# An antibody Fv against ribosomal protein L30

A histidine on one of the target's helices sits at the center of this site, surrounded by side chains from both antibody chains. The target is 50S ribosomal protein L30 from Gemmatimonadota, and the binder is a 229-residue Fv. All structures here are modelled, and every effect on binding is predicted from those models rather than measured.

Target sequence: MARVRITQTRSTSGHAGVMRRTLLALGLRGREQTVEHEDTPQLRGMLHRVAHLVEVRAANGASPGTREGTGRSARQGSGGE

Starting design: VH: QVQLVESGGGVVQPGRSLRLSCAASGFTFSDHFMHWVRQAPGKGLEWVAVIWYDGSEQYYADSVKGRFTISRDNSKNTLYLQMNSLRAEDTAVYYCARDYIELPPLSIRLDIWGQGTMVTVSS VL: DIQMTQSPSTLSASVGDRVTITCRASQSVRSFLAWYQQKPGKAPKLLIYKASNLYSGVPLRFSGSGSGTEFTLTISSLQPDDFATYYCQQLGYNYTFGQGTKVEIK

Computed backbone of the complex, before any changes:
Amino acid sequence: MARVRITQTRSTSGHAGVMRRTLLALGLRGREQTVEHEDTPQLRGMLHRVAHLVEVRAANGASPGTREGTGRSARQGSGGE
Amino acid sequence: QVQLVESGGGVVQPGRSLRLSCAASGFTFSDHFMHWVRQAPGKGLEWVAVIWYDGSEQYYADSVKGRFTISRDNSKNTLYLQMNSLRAEDTAVYYCARDYIELPPLSIRLDIWGQGTMVTVSS
Amino acid sequence: DIQMTQSPSTLSASVGDRVTITCRASQSVRSFLAWYQQKPGKAPKLLIYKASNLYSGVPLRFSGSGSGTEFTLTISSLQPDDFATYYCQQLGYNYTFGQGTKVEIK
């Protein structure tokens, strides 16, 4: 079961409301916020909509030297049923 | 083998309708966004439409918006393009193409294309 | 819509030449850009995705570079099989193609 980290890299300024709603559904509320989700077809569809606003990295291969958890977003992509 | 096969092209008069089909095989069709792309004789590629993996959303080029409807039946592994109010400028080879999403990192591409089906709109 | 402009529109070259084709976007598409090759009467074939990644089975003489608004496709040593038309496509917003670059025998 692959997990990924999704970082919002650009604001939603000047973009369609559906893109804002998609980022909120992912748990992203602004630039530089990061969330973790399971790689599912639903996630891929949401990322396709906001591809130009985010970057995606593997969660299980965290970078050496990356400081973990200052209480950032722990929000999961499982907000649905 | 991963394969896309278009059908339903032909010669029609302006103002008439035509429905294209694209049969998919060799992959999990319901995991992929799908596209229609067209090419007028002697011209470049023009993106026409995209549909979400589950059919929930569709997006169109301005040149066809309001006249064309992309749809899919995931139980039949088939993509459709309903073309209404056809005009001479709709004359083209129509391709279906598979959208392939890969992560991480996020990448998007049209990796598999059908052979195309010719639509000719003439009086 | 994001406009994609290729240059040159037509390019004459000989076998063995280094060929460079450029693609410019009217606004940043980051790295969401693909390159395709098309021969007459055939469907396009994917060459490069995410600006610089070589698709499976594509010869190593093909490479892509760039990000943002400017991108290049390079064929390091042109072969007879490479005479074709090349298209860029952005996939960051609404999937626009460039107008194409035809590579012809000199």
């Amino acid at each position: 079961m692959a997990r990924v980290r999704i970082t919002q890299t650009r604001s939603t300024s000047g973009h369609a409301g559906v893109m804002r709603r998609t980022l909120l559904a992912l748990g992203l509320r602004g630039r530089e916020q990061t969330v973790e989700h399971e790689d599912t077809p639903q996630l891929r569809g949401m990322l396709h909509r906001v591809a130009h606003l985010v970057e995606v990295r593997a969660a299980n291969g965290a970078s050496p030297g990356t400081r973990e958890g200052t209480g950032r977003s722990a929000r999961q992509g499982s907000g649905g049923e | 083998q991963v394969q896309l096969v278009e059908s339903g092209g032909g010669v029609v008069q302006p103002g008439r309708s035509l429905r294209l089909s694209c049969a998919a095989s060799g992959f999990t069709f319901s995991d992929h966004f799908m596209h229609w792309v067209r090419q007028a004789p002697g011209k470049g590629l023009e993106w026409v439409a995209v549909i979400w993996y589950d059919g929930s959303e569709q997006y169109y080029a301005d040149s066809v918006k309001g006249r064309f409807t992309i749809s899919r039946d995931n139980s039949k592994n088939t993509l459709y393009l309903q073309m209404n109010s056809l005009r001479a400028e709709d004359t083209a080879v129509y391709y279906c193409a598979r959208d392939y999403i890969e992560l991480p990192p996020l990448s998007i591409r049209l990796d598999i294309w059908g052979q195309g089906t010719m639509v000719t709109v003439s009086s | 819509d994001i406009q994609m402009t290729q240059s040159p529109s037509t390019l004459s070259a000989s076998v063995g030449d280094r060929v460079t084709i450029t693609c410019r976007a009217s606004q940043s598409v980051r790295s969401f850009l693909a390159w395709y090759q098309q021969k007459p009467g055939k469907a396009p074939k994917l060459l490069i995705y995410k600006a610089s990644n070589l698709y499976s089975g594509v010869p190593l003489r093909f490479s892509g570079s760039g990000s943002g608004t400017e991108f290049t496709l390079t064929i390091s040593s042109l072969q007879p099989d490479d005479f074709a038309t090349y298209y860029c496509q952005q996939l960051g917003y609404n999937y626009t193609f460039g107008q194409g670059t035809k590579v012809e025998i000199k």

Numbering is sequential along each chain. Binder residues are marked heavy or light, and unmarked residues belong to the target. Each step is compared with the parent, the best design up to that point.

## The heavy-chain loops and their neighbors

Problem: What happens with glutamate in place of heavy Asp31, arginine in place of heavy Tyr53, glutamate in place of heavy Pro104 and tyrosine in place of heavy Pro105?

Solution: Computed binding goes down sharply, and the variant has no reliable pose. In the parent, heavy Pro104 lies against Val4, Val56, Arg57 and Ala58, and heavy Tyr53 against Gln42. Losing two prolines may loosen CDR-H3, though no single substitution can be blamed.

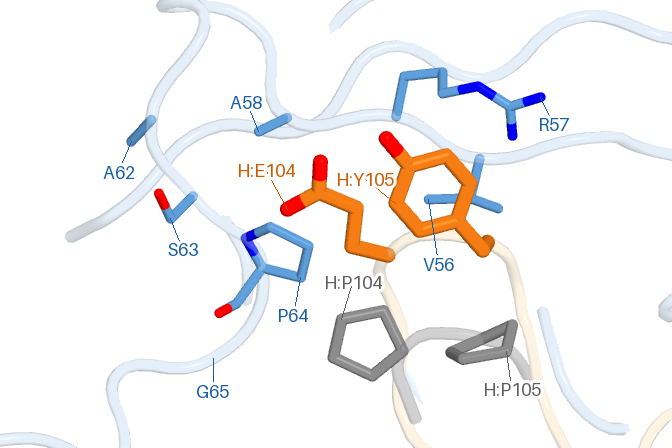
Glutamate in place of heavy Pro104 and tyrosine in place of heavy Pro105 near Val56, Arg57 and Ala58, with old side chains gray, new ones orange and target residues blue. Each close-up shows one of several predicted models, with close polar atoms joined by dashes; the description keeps to bonds found in a majority of the models.

Problem: How does the design fare with asparagine in place of heavy Phe33, aspartate in place of heavy Trp52, histidine in place of heavy Tyr53 and tryptophan in place of heavy Ile101?

Solution: It is a far poorer predicted binder, with an uncertain placement. The parent's three aromatics cover Gln42, Gly45, His48 and Arg49, while heavy Ile101 fits against Arg44 and His48. Shrinking that cover while adding bulk beside it plausibly spoils the fit along the helix.

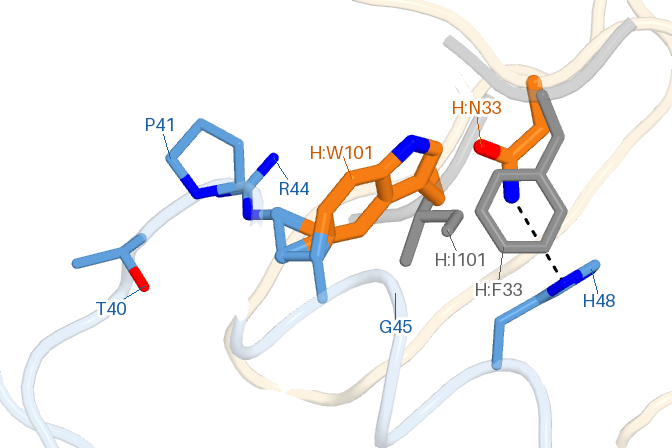
Tryptophan in place of heavy Ile101 and asparagine in place of heavy Phe33, near Arg44, Gly45 and His48.

Problem: What follows from glutamine in place of heavy Asp99 and histidine in place of light Arg30?

Solution: The pair is expected to hurt, and no dependable pose emerges. Heavy Asp99 hydrogen-bonds to His48 in the parent, and light Arg30 forms a salt bridge with Glu55. Both replacements are largely uncharged, so either could weaken a polar anchor.

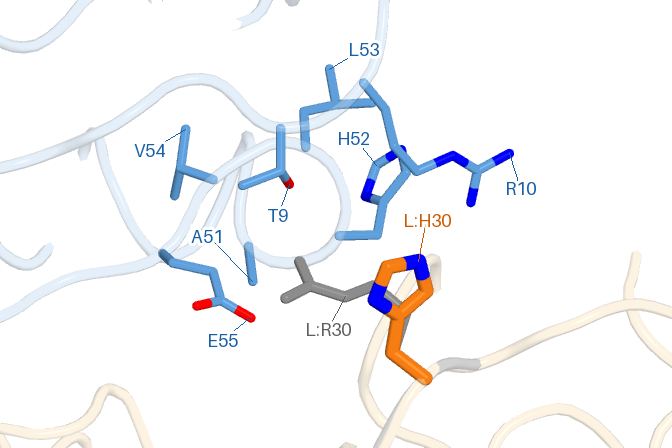
Histidine in place of light Arg30, overlaid on the parent's pose near Val54 and Glu55.

Problem: What does phenylalanine in place of heavy Tyr53 do?

Solution: Computed binding stays about level, so the parent is kept. The ring still meets Gln42 and now reaches Pro41, while heavy Trp52 adds contact with Gly45. The tyrosine hydroxyl appears dispensable.

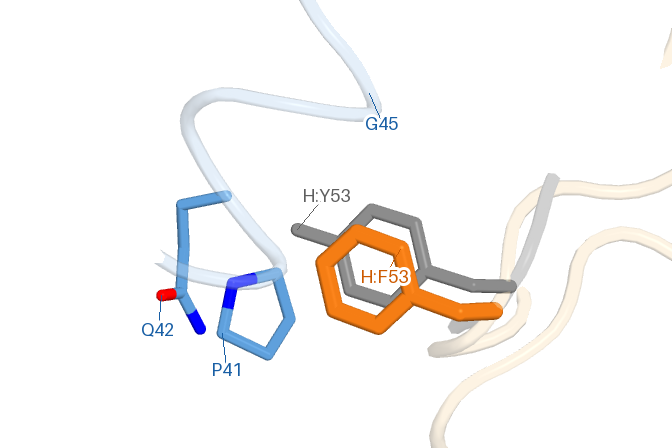
Phenylalanine in place of heavy Tyr53, beside Pro41, Gln42 and Gly45.

Problem: And phenylalanine in place of both heavy Tyr53 and heavy Leu106?

Solution: This variant is expected to be a weaker binder, and its pose is unresolved. The first substitution is neutral alone, which points to the second. Heavy Leu106 nestles among Leu47, Ala51 and Val56, where a rigid ring may be too large.

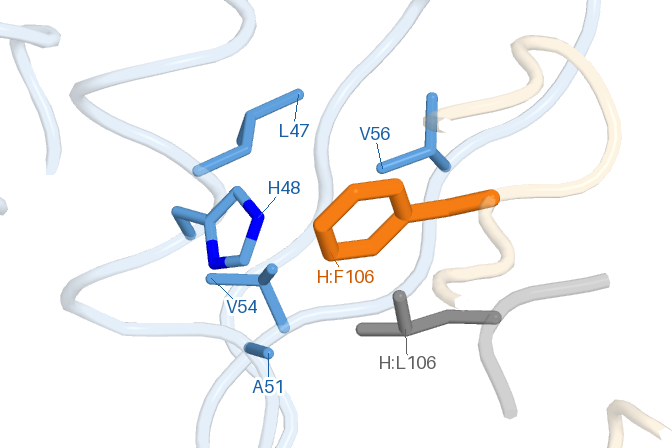
Phenylalanine in place of heavy Leu106, near Leu47, Ala51 and Val56.

## Around His52 and the adjoining helix

Problem: What comes of lysine in place of light Arg30?

Solution: Predicted binding hardly moves, and the parent stays. Lysine keeps the salt bridge with Glu55 and the hydrogen bond to the Val54 backbone, and also rests against His52. Either long, positive side chain seems to serve.

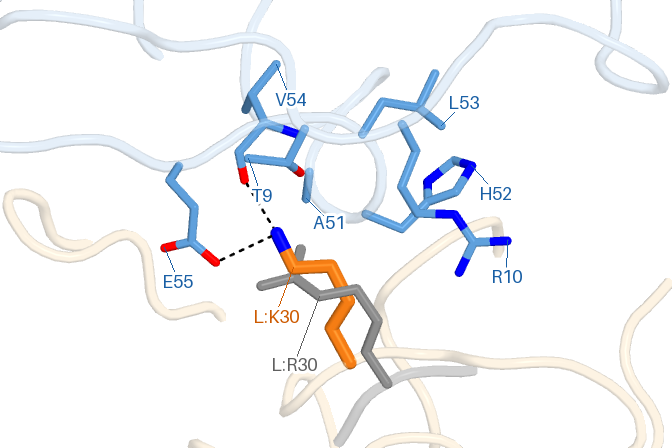
Lysine in place of light Arg30, near His52, Val54 and Glu55.

Problem: What about glutamine in place of heavy Ile101 with methionine in place of light Tyr93?

Solution: The result is far inferior by the score and cannot be positioned with confidence. The parent presses heavy Ile101 against Arg44 and His48, and light Tyr93 against His52. A polar amide may suit the first spot badly, but the lost ring could matter too.

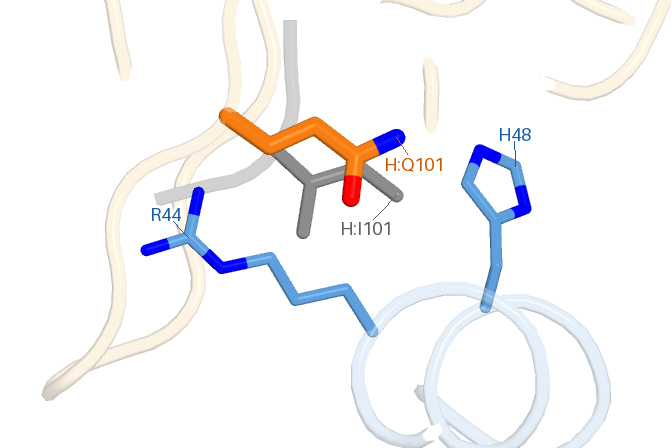
Glutamine in place of heavy Ile101, beside Arg44 and His48.

Problem: How does lysine in place of light Arg30 fare together with valine in place of light Gly92?

Solution: Computed binding goes up, and this design becomes the parent. Lysine makes the same contacts as it does alone, while valine trades glycine's backbone hydrogen bond to His52 for nonpolar contact with it. Since lysine alone is neutral, valine probably supplies the gain, at least in this pairing.

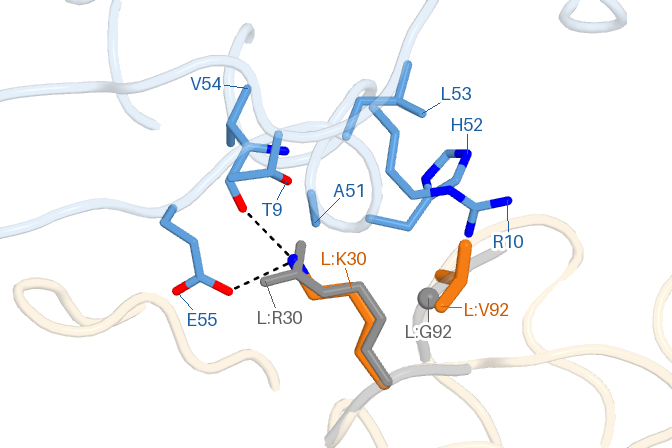
Lysine in place of light Arg30 and valine in place of light Gly92, near His52, Val54 and Glu55.

Problem: What results from leucine in place of heavy Phe33, histidine in place of heavy Tyr53, glycine in place of light Val92 and arginine in place of light Tyr93?

Solution: The variant is a better predicted binder, and all four substitutions carry forward. Light Gly92 regains its backbone bond to His52. Light Arg93 lacks tyrosine's contact with Met19 but both touches and hydrogen-bonds to His52.

Heavy Leu33 keeps His48 and releases Gly45, and heavy His53 keeps Pro41 and releases Gln42. Heavy Trp52 leaves Arg49 and bonds to the Gly45 backbone. The added hydrogen bonds may explain the gain, but the credit belongs to the set.

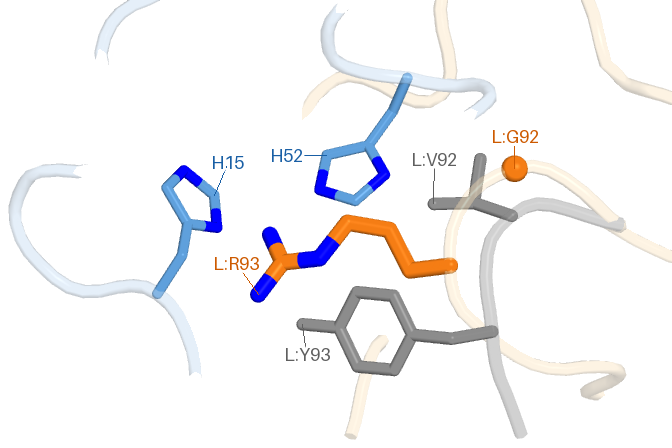
Arginine in place of light Tyr93 and glycine in place of light Val92, overlaid near His15 and His52.

## The hydrophobic patch and charged side chains

Problem: What is the effect of tyrosine in place of heavy Leu103 and glutamate in place of light Lys30?

Solution: They are expected to hurt badly, and the model finds no convincing pose. Heavy Leu103 sits among Val4, Asp39, Arg44, Leu47 and Val56, where tyrosine may be cramped. Glutamate would also face Glu55, turning attraction into likely repulsion.

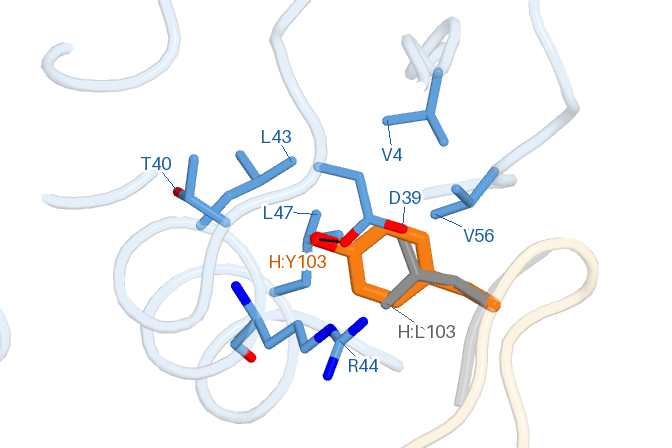
Tyrosine in place of heavy Leu103, near Val4, Asp39, Arg44, Leu47 and Val56.

Problem: What changes with aspartate in place of heavy Glu57?

Solution: The two designs are about equal by the score, so glutamate stays. The shorter acid still forms the salt bridge with Arg49, suggesting that reach is not limiting. Heavy Trp52 picks up contacts with His48 and Arg49 without evident benefit.

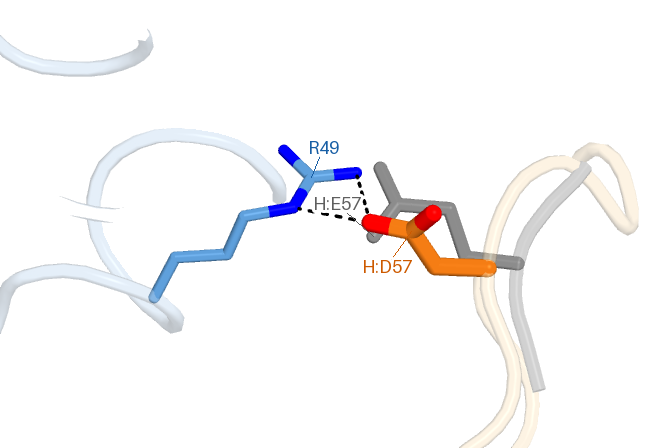
Aspartate in place of heavy Glu57, beside Arg49.

Problem: What happens with glycine in place of heavy Asp31, histidine in place of heavy Tyr100, methionine in place of heavy Ile101 and alanine in place of light Arg93?

Solution: Computed binding goes down. Methionine preserves isoleucine's contacts with Arg44 and His48, while the new glycine and histidine make no lasting contact. Alanine only grazes Met19 and His52, losing arginine's hydrogen bond. The pose shifts and heavy Leu106 leaves Leu47. These losses seem to outweigh new contacts from heavy Trp52 and a bond from light Lys30 to Thr9.

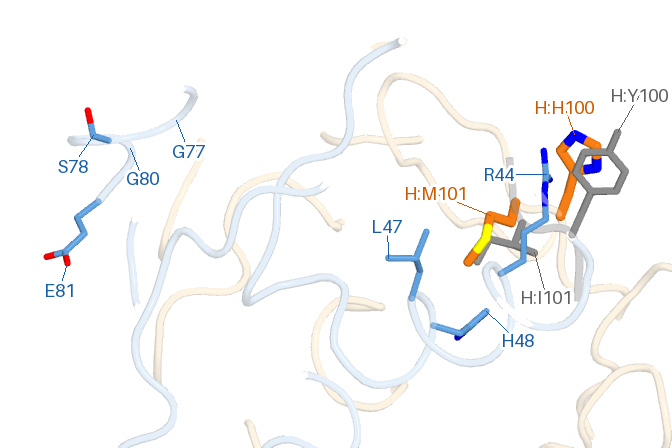
Methionine in place of heavy Ile101 and histidine in place of heavy Tyr100, near Arg44, Leu47 and His48.

Problem: What do leucine in place of heavy Glu57, tyrosine in place of heavy Glu102, phenylalanine in place of heavy Leu103 and leucine in place of light Tyr95 do together?

Solution: They give a much poorer predicted binder with no trustworthy pose. The leucines can form neither the salt bridge with Arg49 nor the hydrogen bond from light Tyr95 to His48. A ring again replaces heavy Leu103, but its share of the loss is unknown.

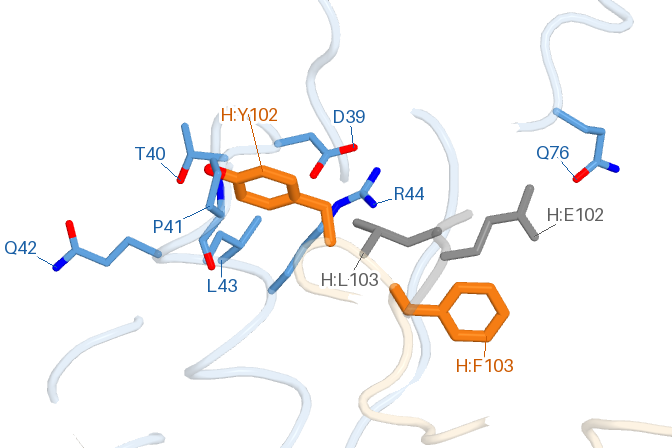
Phenylalanine in place of heavy Leu103 and tyrosine in place of heavy Glu102, overlaid on the parent's pose near Asp39 and Arg44.

## The rim of the interface

Problem: What follows from phenylalanine in place of heavy Asp111 and lysine in place of light Arg93?

Solution: The design is expected to be a far weaker binder, and its placement is doubtful. Lysine may not reproduce arginine's hold on His52. Heavy Asp111 has no steady contact with the target, so any harm there would be indirect, perhaps through the shape of CDR-H3.

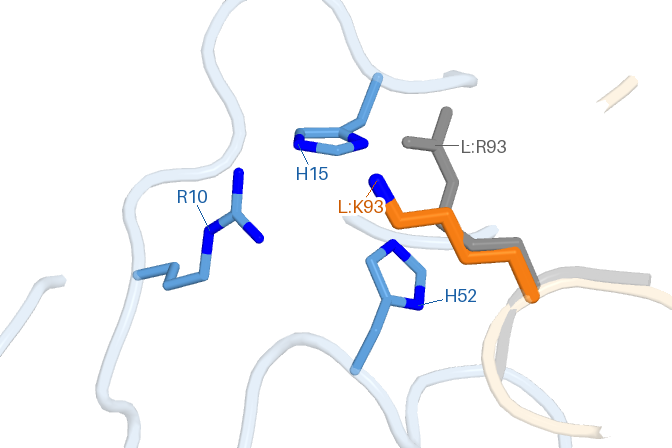
Lysine in place of light Arg93, overlaid on the parent's pose near Arg10, His15 and His52.

Problem: What about tyrosine in place of both light Phe32 and light Arg93?

Solution: Computed binding is essentially unchanged, and neither is kept. Light Tyr32 stays against Ala51 and adds a hydrogen bond to its backbone. Light Tyr93 touches His52 without arginine's hydrogen bond, and heavy Asp99 sits less closely against His48. Gains and losses may cancel.

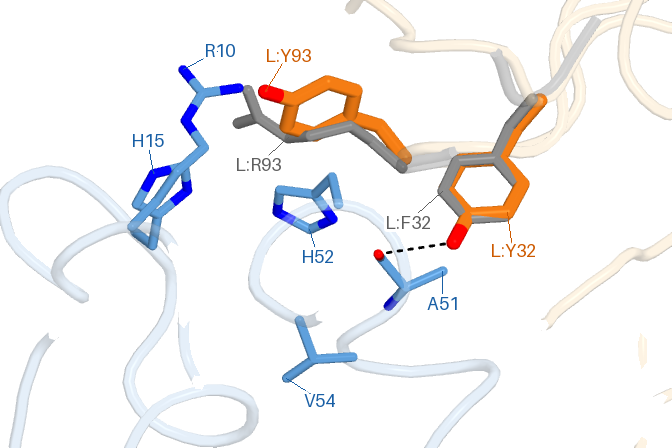
Tyrosine in place of light Arg93 and light Phe32, near Ala51 and His52.

Problem: What does arginine in place of heavy Tyr59 do?

Solution: It is expected to help, and it is kept. Tyrosine only brushes Val18 and Arg49, and arginine only brushes Arg49. Heavy Asp31 settles against Pro41, and heavy Trp52 against His48 and Arg49. That tryptophan shift also occurs in steps that bring no gain, so the contacts do not clearly explain this one.

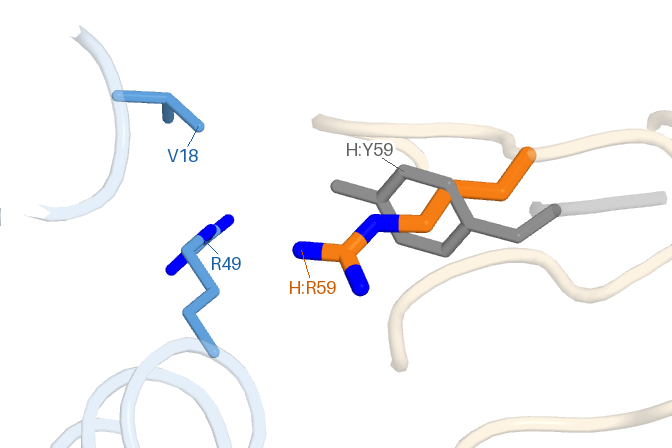
Arginine in place of heavy Tyr59, near Val18 and Arg49.

## The whole interface

This design is the best overall, a far better predicted binder than the start, with a confidently modelled interface. It carries heavy Leu33, heavy His53, heavy Arg59, light Lys30 and light Arg93.

Final design: VH: QVQLVESGGGVVQPGRSLRLSCAASGFTFSDHLMHWVRQAPGKGLEWVAVIWHDGSEQRYADSVKGRFTISRDNSKNTLYLQMNSLRAEDTAVYYCARDYIELPPLSIRLDIWGQGTMVTVSS VL: DIQMTQSPSTLSASVGDRVTITCRASQSVKSFLAWYQQKPGKAPKLLIYKASNLYSGVPLRFSGSGSGTEFTLTISSLQPDDFATYYCQQLGRNYTFGQGTKVEIK

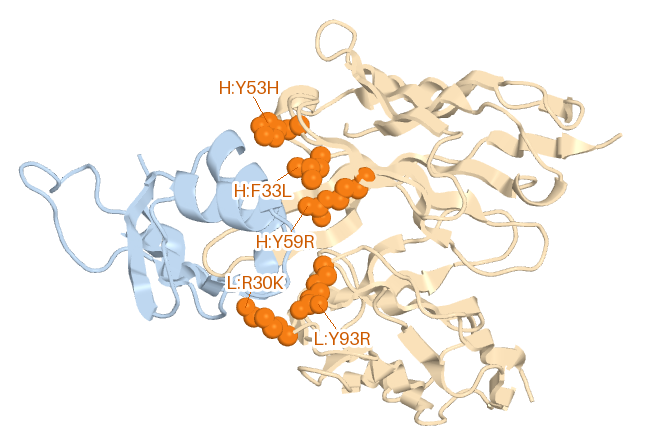
The final complex, with the target pale blue, the binder pale orange and side chains that differ from the start as orange spheres.

The predictions favor enclosing His48 with hydrogen-bond partners, heavy Asp99 and light Tyr95, and with nonpolar surface from heavy Leu33, heavy Trp52, heavy Ile101 and heavy Ile108. Over the patch formed by Val4, Leu47, Ala51 and Val56, they favor the compact aliphatic side chains of heavy Leu103, heavy Pro104 and heavy Leu106.

At the edges, they favor an acid of either length at heavy 57 for Arg49, and lysine or arginine at light 30 for Glu55. His52 suits a sizeable partner at light 93, such as arginine or tyrosine. Arginine is preferred to tyrosine at heavy 59, for unclear reasons.

The predictions disfavor a ring at heavy 106. More tentatively, since these changes come only in groups, they disfavor rings at heavy 103, removing the CDR-H3 prolines, replacing heavy Ile101, and losing the charges that face Arg49 and Glu55.